Scientist: The target is a YopX protein domain-containing protein: MYGWIITRDVLFEKGDHSEAETEKIGTMGGHNTTFSKEEILKGVAFQMYDDDMNLYYEGKIVGDYDGFEPLDDFGMPNAGCTSIWYNGKQL

The starting antibody Fv, numbered sequentially along each chain, is: VH: QVQLVESGGGLVKPGGSLRLSCAASGFTFSVTKMNWVRQAPGKGLEWVGRIKSKALRYTTDHAAPVKGRFAISRDDSENTLYLQMNSLKTEDTAVYYCTTGPVLILDGERVLVEVWGQGTMVTVSS VL: DIQMTQSPSSLSASVGDRVTITCRAGQSVGILLNWYQQKPGKAPKLLIYAASKLQSGVPSRFSGSGSGTDFTLTISSLQREDFATYYCQQKKGLYSFGGGTKVEIK

The two are predicted to dock like this:
Amino acid sequence: MYGWIITRDVLFEKGDHSEAETEKIGTMGGHNTTFSKEEILKGVAFQMYDDDMNLYYEGKIVGDYDGFEPLDDFGMPNAGCTSIWYNGKQL
Amino acid sequence: QVQLVESGGGLVKPGGSLRLSCAASGFTFSVTKMNWVRQAPGKGLEWVGRIKSKALRYTTDHAAPVKGRFAISRDDSENTLYLQMNSLKTEDTAVYYCTTGPVLILDGERVLVEVWGQGTMVTVSS
Amino acid sequence: DIQMTQSPSSLSASVGDRVTITCRAGQSVGILLNWYQQKPGKAPKLLIYAASKLQSGVPSRFSGSGSGTDFTLTISSLQREDFATYYCQQKKGLYSFGGGTKVEIK
Repeated sequence: MYGWIITRDVLFEKGDHSEAETEKIGTMGGHNTTFSKEEILKGVAFQMYDDDMNLYYEGKIVGDYDGFEPLDDFGMPNAGCTSIWYNGKQL
Repeated sequence: QVQLVESGGGLVKPGGSLRLSCAASGFTFSVTKMNWVRQAPGKGLEWVGRIKSKALRYTTDHAAPVKGRFAISRDDSENTLYLQMNSLKTEDTAVYYCTTGPVLILDGERVLVEVWGQGTMVTVSS
Repeated sequence: DIQMTQSPSSLSASVGDRVTITCRAGQSVGILLNWYQQKPGKAPKLLIYAASKLQSGVPSRFSGSGSGTDFTLTISSLQREDFATYYCQQKKGLYSFGGGTKVEIK
């Protein structure tokens, strides 16, 4: 059981989006999670990058996770992120 | 099975045009940044350009020698990458490869593999 | 474009030798540096990405080091199958390759 939330959308900030696309801040994911948004926002910070070290997203995660869940659940399928970072270290 | 296959190479006169295709299979193409790389006979590798995913609005970048003459596009519904080459010069003679980056999504999982095709030969000669 | 200076342009070595190949970037590329191996008539093969990360299936005798402007590929004990040309590639901006290093086995 884990939950994550997107807290920053760098692609949207830079204007790298279509007119139909919406900002991803507040997007939530997880597995069998009962965590509230407020609880997830107190979680561990992560950052997701592409293979050229461009920052795409920031977020928070709580629960029973190994660390790749935001990348696998959202970053890669949504925007092609290839890495996730915690505390300045790539996982 | 992850695979890239280039096609469309051939002989063309200077000033002519040619369109290369790269058929992709076995991975989630639509989220993958794609590249073209070329190698003139007996010479080193030269990056030609890249195209980003739909999430990045399919933006492209090109190396200076081909900027304005070459255009990269993709069709995610056909899993195909393209290189349109216009105003061809003899120095464009090379084997052209399509490539991915070092991490792919395969069957919903991340895999540490960079894929290159076998290449297609473009000869620009009078 | 970030210029990549690769040296030496060629070298000869014996099986079992330690081989060192260097690349220097004209400006800092951080860790955004790949190493490729190419054998005659074949497409290049990625050995190392992000300066030091070994690609899947690459033997552990290959290693990469460096950051910023100075990078090194090391083959700890050269094997007959390591006869090839090696290229570095920076990935910070518009990508560019080094000129290549041809490794010949004595």

All structures and binding effects here are computed predictions rather than measurements.

The first candidate combines VH R57L, V103A and I105V. What do the original residues touch?

Colleague: Arg57 lies against target Asp16, His17 and Ser18, hydrogen-bonding to the His17 backbone. Val103 meets target Thr82, and Ile105 target Met76. The candidate scores below the starting design, our reference, and has no reliable pose. Leucine cannot make that hydrogen bond and the other side chains shrink, so any of the three could contribute.

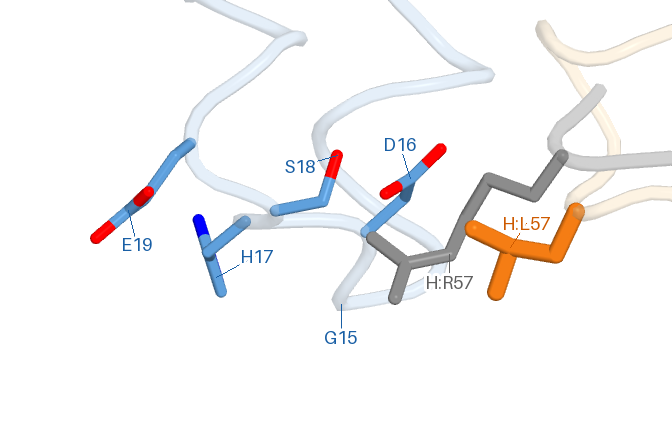
VH R57L near target Asp16, His17 and Ser18, with the old side chain gray, the new orange and the target blue. Each close-up shows one of several predicted models, with close polar atoms joined by dashes; the text counts only contacts that most of the models share.

Scientist: What about VH V103P alone, at the contact with target Thr82?

Colleague: It scores far below the reference, with no dependable placement. Proline removes a backbone NH and restricts the backbone, which may distort CDR-H3 here.

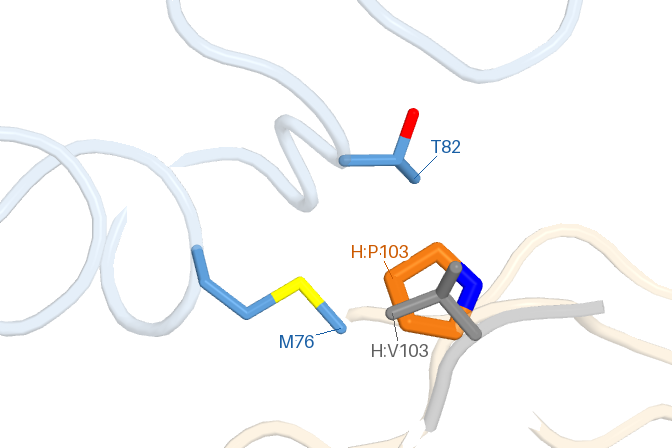
VH V103P near target Met76 and Thr82.

Scientist: Take VH P102S with R110Y. Pro102 touches target Asp51, while Arg110 rests on target Phe68 and Leu71 and forms a salt bridge with Asp72.

Colleague: The pair scores about level with the reference and is not kept. Ser102 hydrogen-bonds with target Asp51. Tyr110 hydrogen-bonds to target Asp72 and meets Leu71, Met76 and Thr82, but VL Lys91 loses its bridge to target Asp51. Gains and losses may cancel.

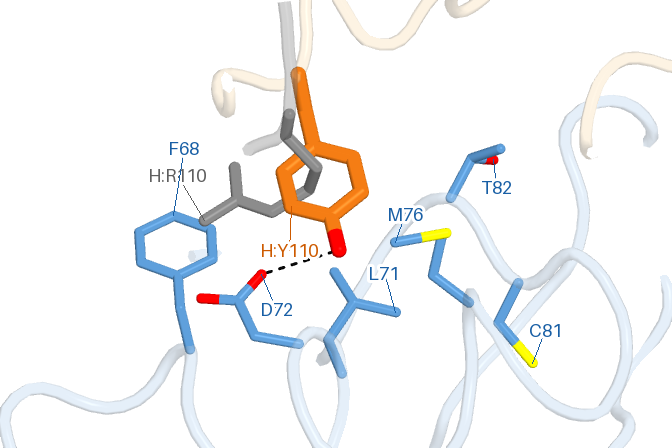
VH R110Y near target Phe68, Leu71, Asp72, Met76 and Thr82.

Scientist: And VH L56S and R110E with VL Y95D?

Colleague: Leu56 sits against target Leu11 and Tyr56, Arg110 pairs with target Asp72, and Tyr95 hydrogen-bonds to target Asp52. This scores far below the reference, and its pose is uncertain. Putting carboxylates beside two aspartates probably causes repulsion.

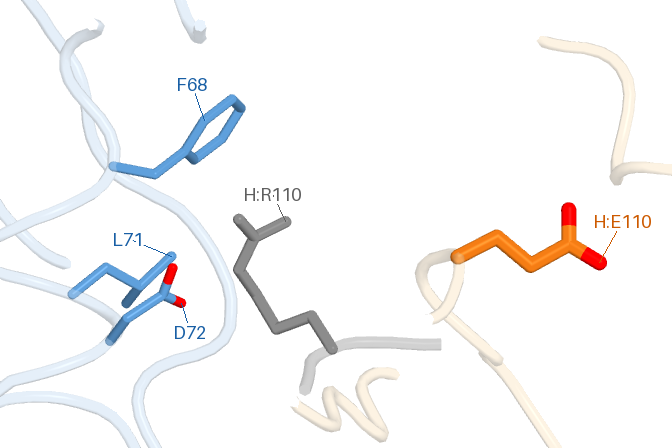
VH R110E, overlaid on the earlier pose, near target Phe68, Leu71 and Asp72.

Scientist: Suppose VH L56M and R57N change the neighbors that touch target Leu11, Tyr56 and the Asp16 loop.

Colleague: Together they score far below the reference, without a trustworthy pose. Asparagine lacks arginine's reach and charge, which may matter beside an acidic loop, though methionine's share is unknown.

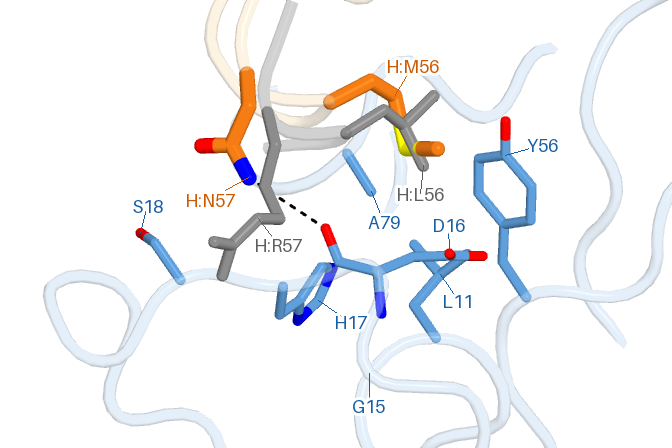
VH L56M and R57N near target Leu11, Asp16, His17 and Tyr56.

Scientist: How does VL L32R fare? Leu32, in CDR-L1, leans on target Asp52 and Met53.

Colleague: It roughly ties the reference, so leucine stays. Arg32 still touches target Met53 and hydrogen-bonds to the backbone of both residues. Those bonds may only repay the cost of pulling a charged group out of water.

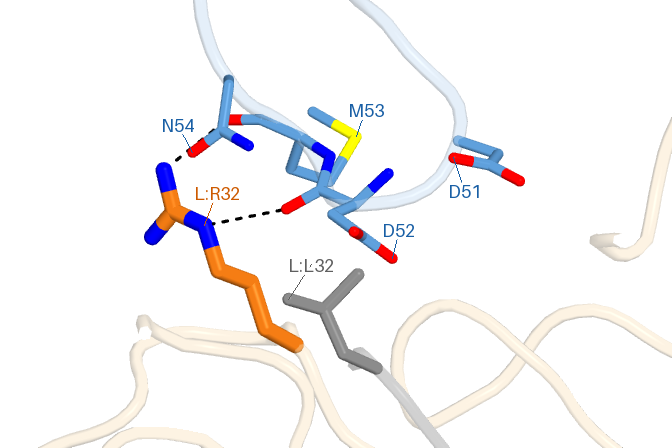
VL L32R near target Asp52 and Met53.

Scientist: Now VH R57K and R110F with VL L32I, at the contacts with target His17, Asp72 and Met53, respectively?

Colleague: That scores far below the reference, and no clear pose emerges. Lysine keeps the charge but offers fewer hydrogen bonds, and phenylalanine cannot bond to target Asp72 as arginine and tyrosine do. Either could matter, as could isoleucine's different shape.

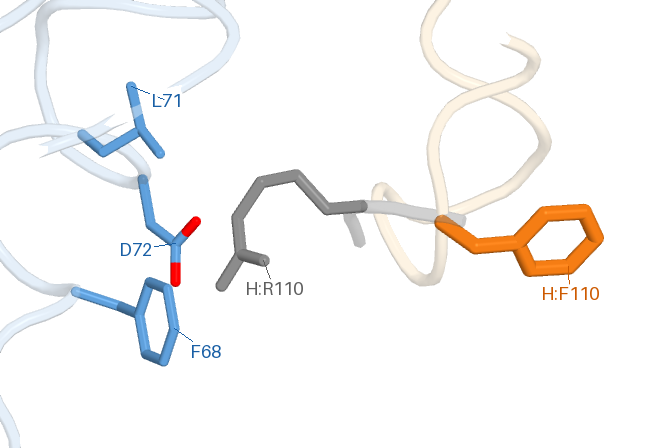
VH R110F near target Phe68, Leu71 and Asp72.

Scientist: What does VH P102L do by itself, where proline touches target Asp51?

Colleague: It scores above the reference and takes its place. The contacts don't explain why: Leu102 has no consistent partner, and others disappear, including VH Ile105 against target Met76. Releasing proline's constraint might let CDR-H3 settle differently.

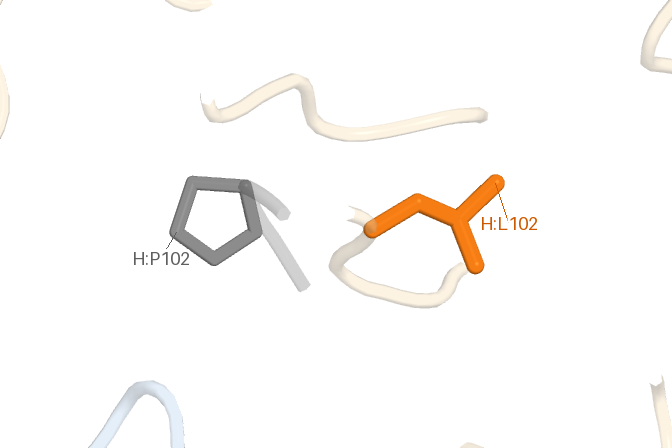
VH P102L, with the old binder overlaid on the new pose and no target residue close enough to draw.

Scientist: On that background, consider VH A55W and R57E. Ala55 touches target Ala79, and Arg57 now meets target Gly15 and bonds to the Asp16 backbone.

Colleague: The candidate scores far below the reference and cannot be placed reliably. Glutamate may be repelled by the acidic loop, and tryptophan may be too bulky.

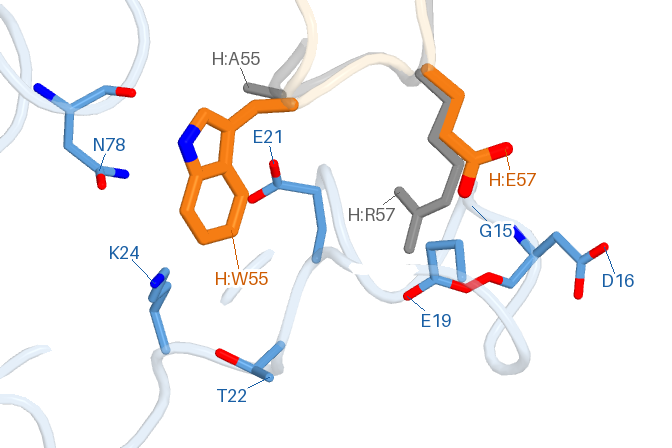
VH A55W and R57E, overlaid on the earlier pose, near target Gly15, Asp16, Glu19 and Glu21.

Scientist: What about VH K33H with S53Y?

Colleague: Lys33 forms salt bridges with target Asp50, Asp51 and Asp52, while Ser53 just grazes target Ala79. This pair scores far below the reference, with an unresolved pose. Histidine is shorter and mostly neutral, so it probably cannot balance three aspartates. Tyrosine may add crowding.

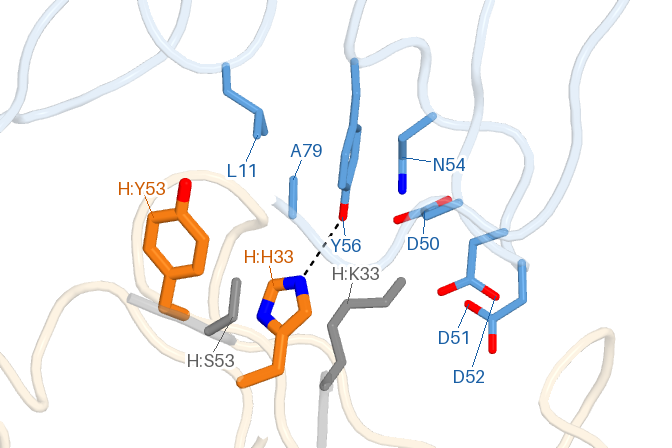
VH K33H and S53Y near target Asp50, Asp51, Asp52 and Ala79.

Scientist: Then VH K33Y with VL K53L and Y95E? Lys33 and Tyr95 engage those aspartates, and VL Lys53 hydrogen-bonds to target Gln90.

Colleague: It scores far below the reference, again lacking a credible pose. Removing two positive charges and adding a negative one likely suits this acidic surface poorly.

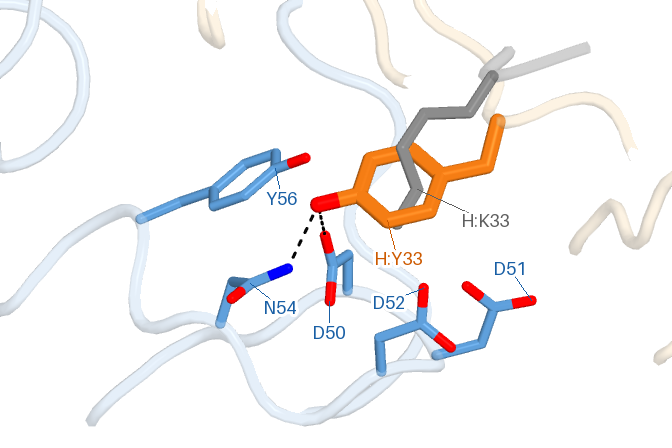
VH K33Y near target Asp50, Asp51 and Asp52.

Scientist: Consider VH V103F and L106P with VL I31M. Of the old residues, only Val103 has a steady contact, with target Thr82.

Colleague: This scores far above the reference, and all three carry forward. Pro106 settles against target Met76, Phe103 only brushes Thr82, and Met31 has no lasting contact. VH Leu104 gains target Leu71, and VH Leu102 now touches target Asp51 and bonds to it through its own backbone. CDR-H3 may be better seated, but no single substitution can take the credit.

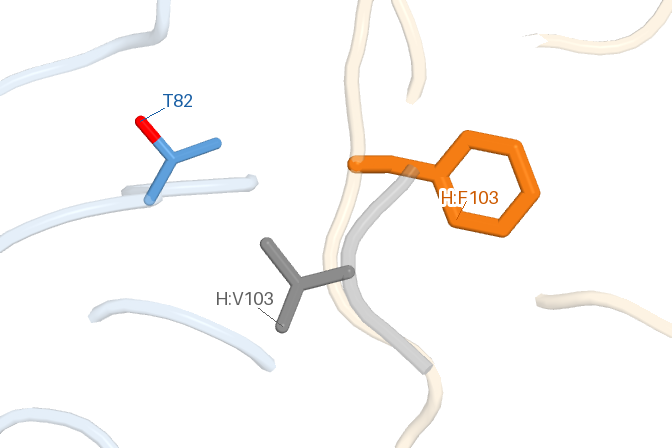
VH V103F near target Thr82, with the old binder overlaid on the new pose.

Scientist: What follows from VH A55M and L102Y with VL L32I, at the contacts with target Ala79, Asp51 and Asp52–Met53?

Colleague: They score far below the new reference. Met55 additionally reaches target Leu11 and Glu21, and Tyr102 retains the backbone bond. However, Ile32 loses its contacts and VL Lys91 its bridge to target Asp52. Losses around that aspartate may outweigh the extra packing.

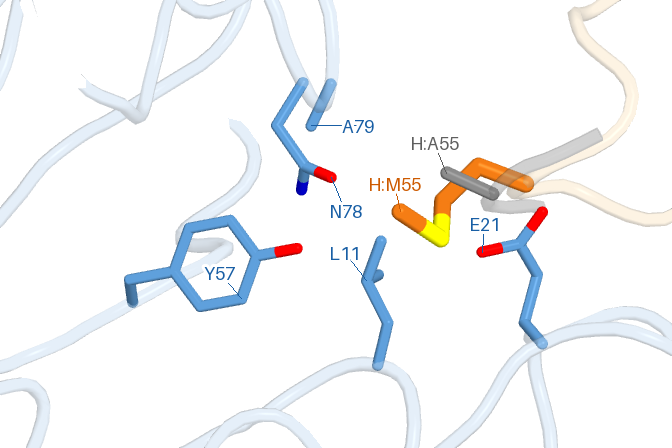
VH A55M near target Leu11, Glu21 and Ala79.

Scientist: And VL L32I alongside VH K54T and I105V?

Colleague: Leu32 covers target Asp52 and Met53, Lys54 skims target Glu21, and Ile105 has no regular partner. The result scores far below the reference. Ile32 keeps only target Met53, while Thr54 and Val105 make no steady contact. Isoleucine's branching near the backbone may fit poorly, but it is never tested alone.

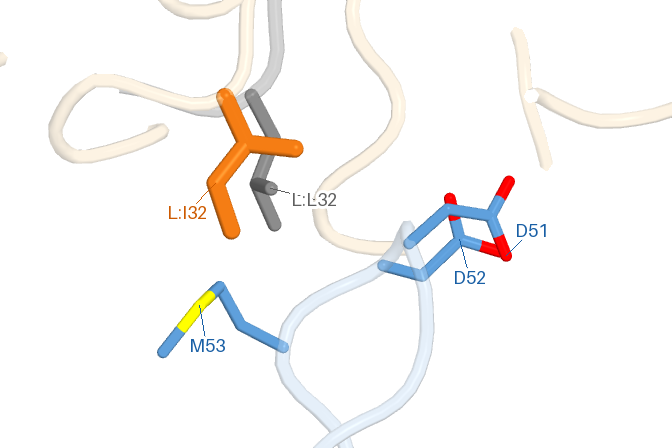
VL L32I near target Asp51, Asp52 and Met53.

Scientist: Take VH L104F and R110G with VL K91H. Leu104 lies on target Leu71, Met76 and Thr82. Arg110 bridges to target Asp72, and Lys91 to target Asp51 and Asp52.

Colleague: Far below the reference is where this one scores. Phe104 keeps the same partners, but Gly110 loses contact and His91 offers only hydrogen bonds. The missing salt bridges are the likely cost.

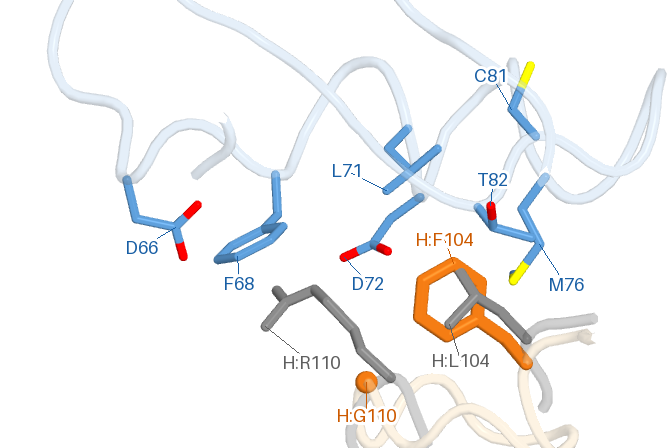
VH L104F and R110G near target Phe68, Leu71, Asp72, Met76 and Thr82.

Scientist: How about VH L102S and L112D, which touch target Asp51 and Thr82, respectively?

Colleague: They score far below the reference. Ser102 preserves the backbone bond, while Asp112 hardly reaches target Thr82. Since serine at 102 is tolerated in an earlier pairing, I suspect the aspartate, which trades nonpolar packing for negative charge near an acidic target.

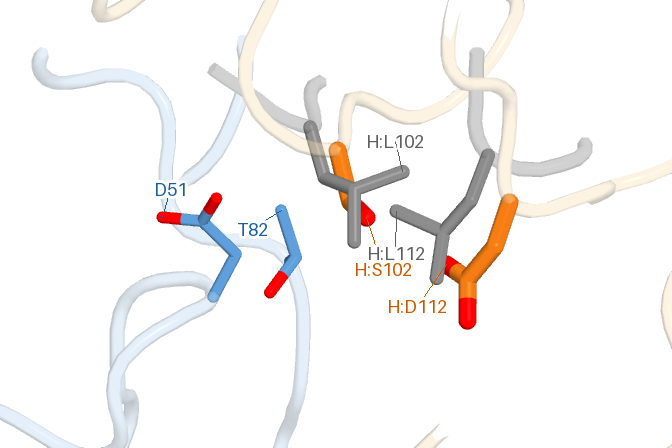
VH L102S and L112D near target Asp51 and Thr82.

Scientist: What of VH L56N with VL K92V? Leu56 rests on target Leu11 and Tyr56, and Lys92 has no stable contact.

Colleague: The pair scores above the reference and replaces it. Asn56 hydrogen-bonds to target Tyr56, Val92 has no steady partner, and VH Lys33 adds packing against target Asp50. An amide may suit the tyrosine's hydroxyl, though valine could help indirectly.

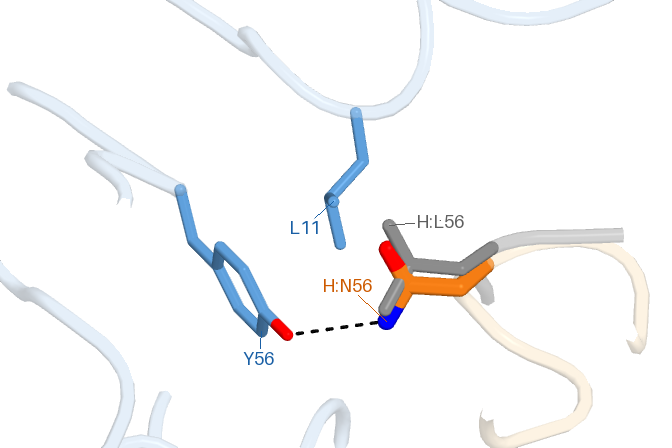
VH L56N near target Leu11 and Tyr56.

Scientist: And VH G101R, where glycine makes slight contact with target Asp51?

Colleague: It scores far below the reference. Arg101 presses against target Asp51 without a salt bridge. VH Phe103 gains contacts, but VH Leu102 loses its hold on target Asp51 and VH Lys33 its packing on target Asp50. Arginine's bulk probably displaces the loop despite the complementary charge.

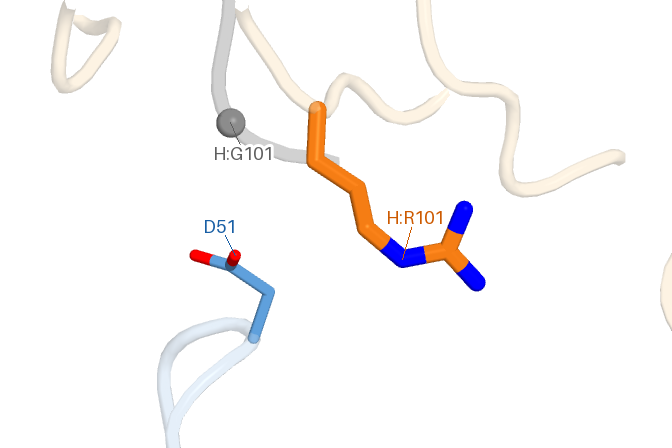
VH G101R near target Asp51.

Scientist: Which design comes out best overall?

Colleague: The one carrying VH L56N, P102L, V103F and L106P with VL I31M and K92V. It scores far above the start, and its interface is predicted with confidence.

Its sequence is: VH: QVQLVESGGGLVKPGGSLRLSCAASGFTFSVTKMNWVRQAPGKGLEWVGRIKSKANRYTTDHAAPVKGRFAISRDDSENTLYLQMNSLKTEDTAVYYCTTGLFLIPDGERVLVEVWGQGTMVTVSS VL: DIQMTQSPSSLSASVGDRVTITCRAGQSVGMLLNWYQQKPGKAPKLLIYAASKLQSGVPSRFSGSGSGTDFTLTISSLQREDFATYYCQQKVGLYSFGGGTKVEIK

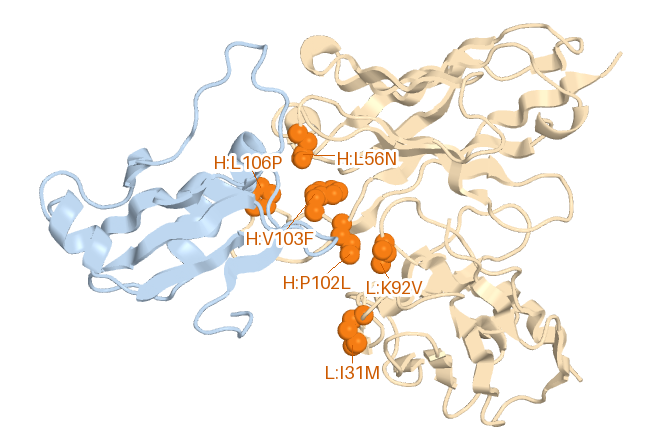
The final complex, with the target pale blue, the binder pale orange and side chains changed from the start as orange spheres.

Scientist: So what does this target want from a binder?

Colleague: The predictions favor well-placed positive charges. VH Lys33 and VL Lys91 engage target Asp50–Asp52, supported by hydrogen bonds from VL Tyr95 and the VH Leu102 backbone. VH Arg57 bridges to target Glu21 and bonds to nearby backbone. VH Arg110 pairs with target Asp72, although tyrosine is tolerated there in one pairing.

They also favor nonpolar VH Leu104, Pro106 and Leu112 over the target's Leu71, Met76 and Thr82 patch, and VL Leu32 against target Met53. At the edges, VH Asn56 and VL Lys53 supply hydrogen bonds to target Tyr56 and Gln90.

The clearest predicted penalties come from proline at VH 103 and arginine in place of VH Gly101. Adding acidic side chains, removing the salt-bridging lysines or Arg57, and putting isoleucine at VL 32 also look unfavorable, though that evidence comes only from combined substitutions.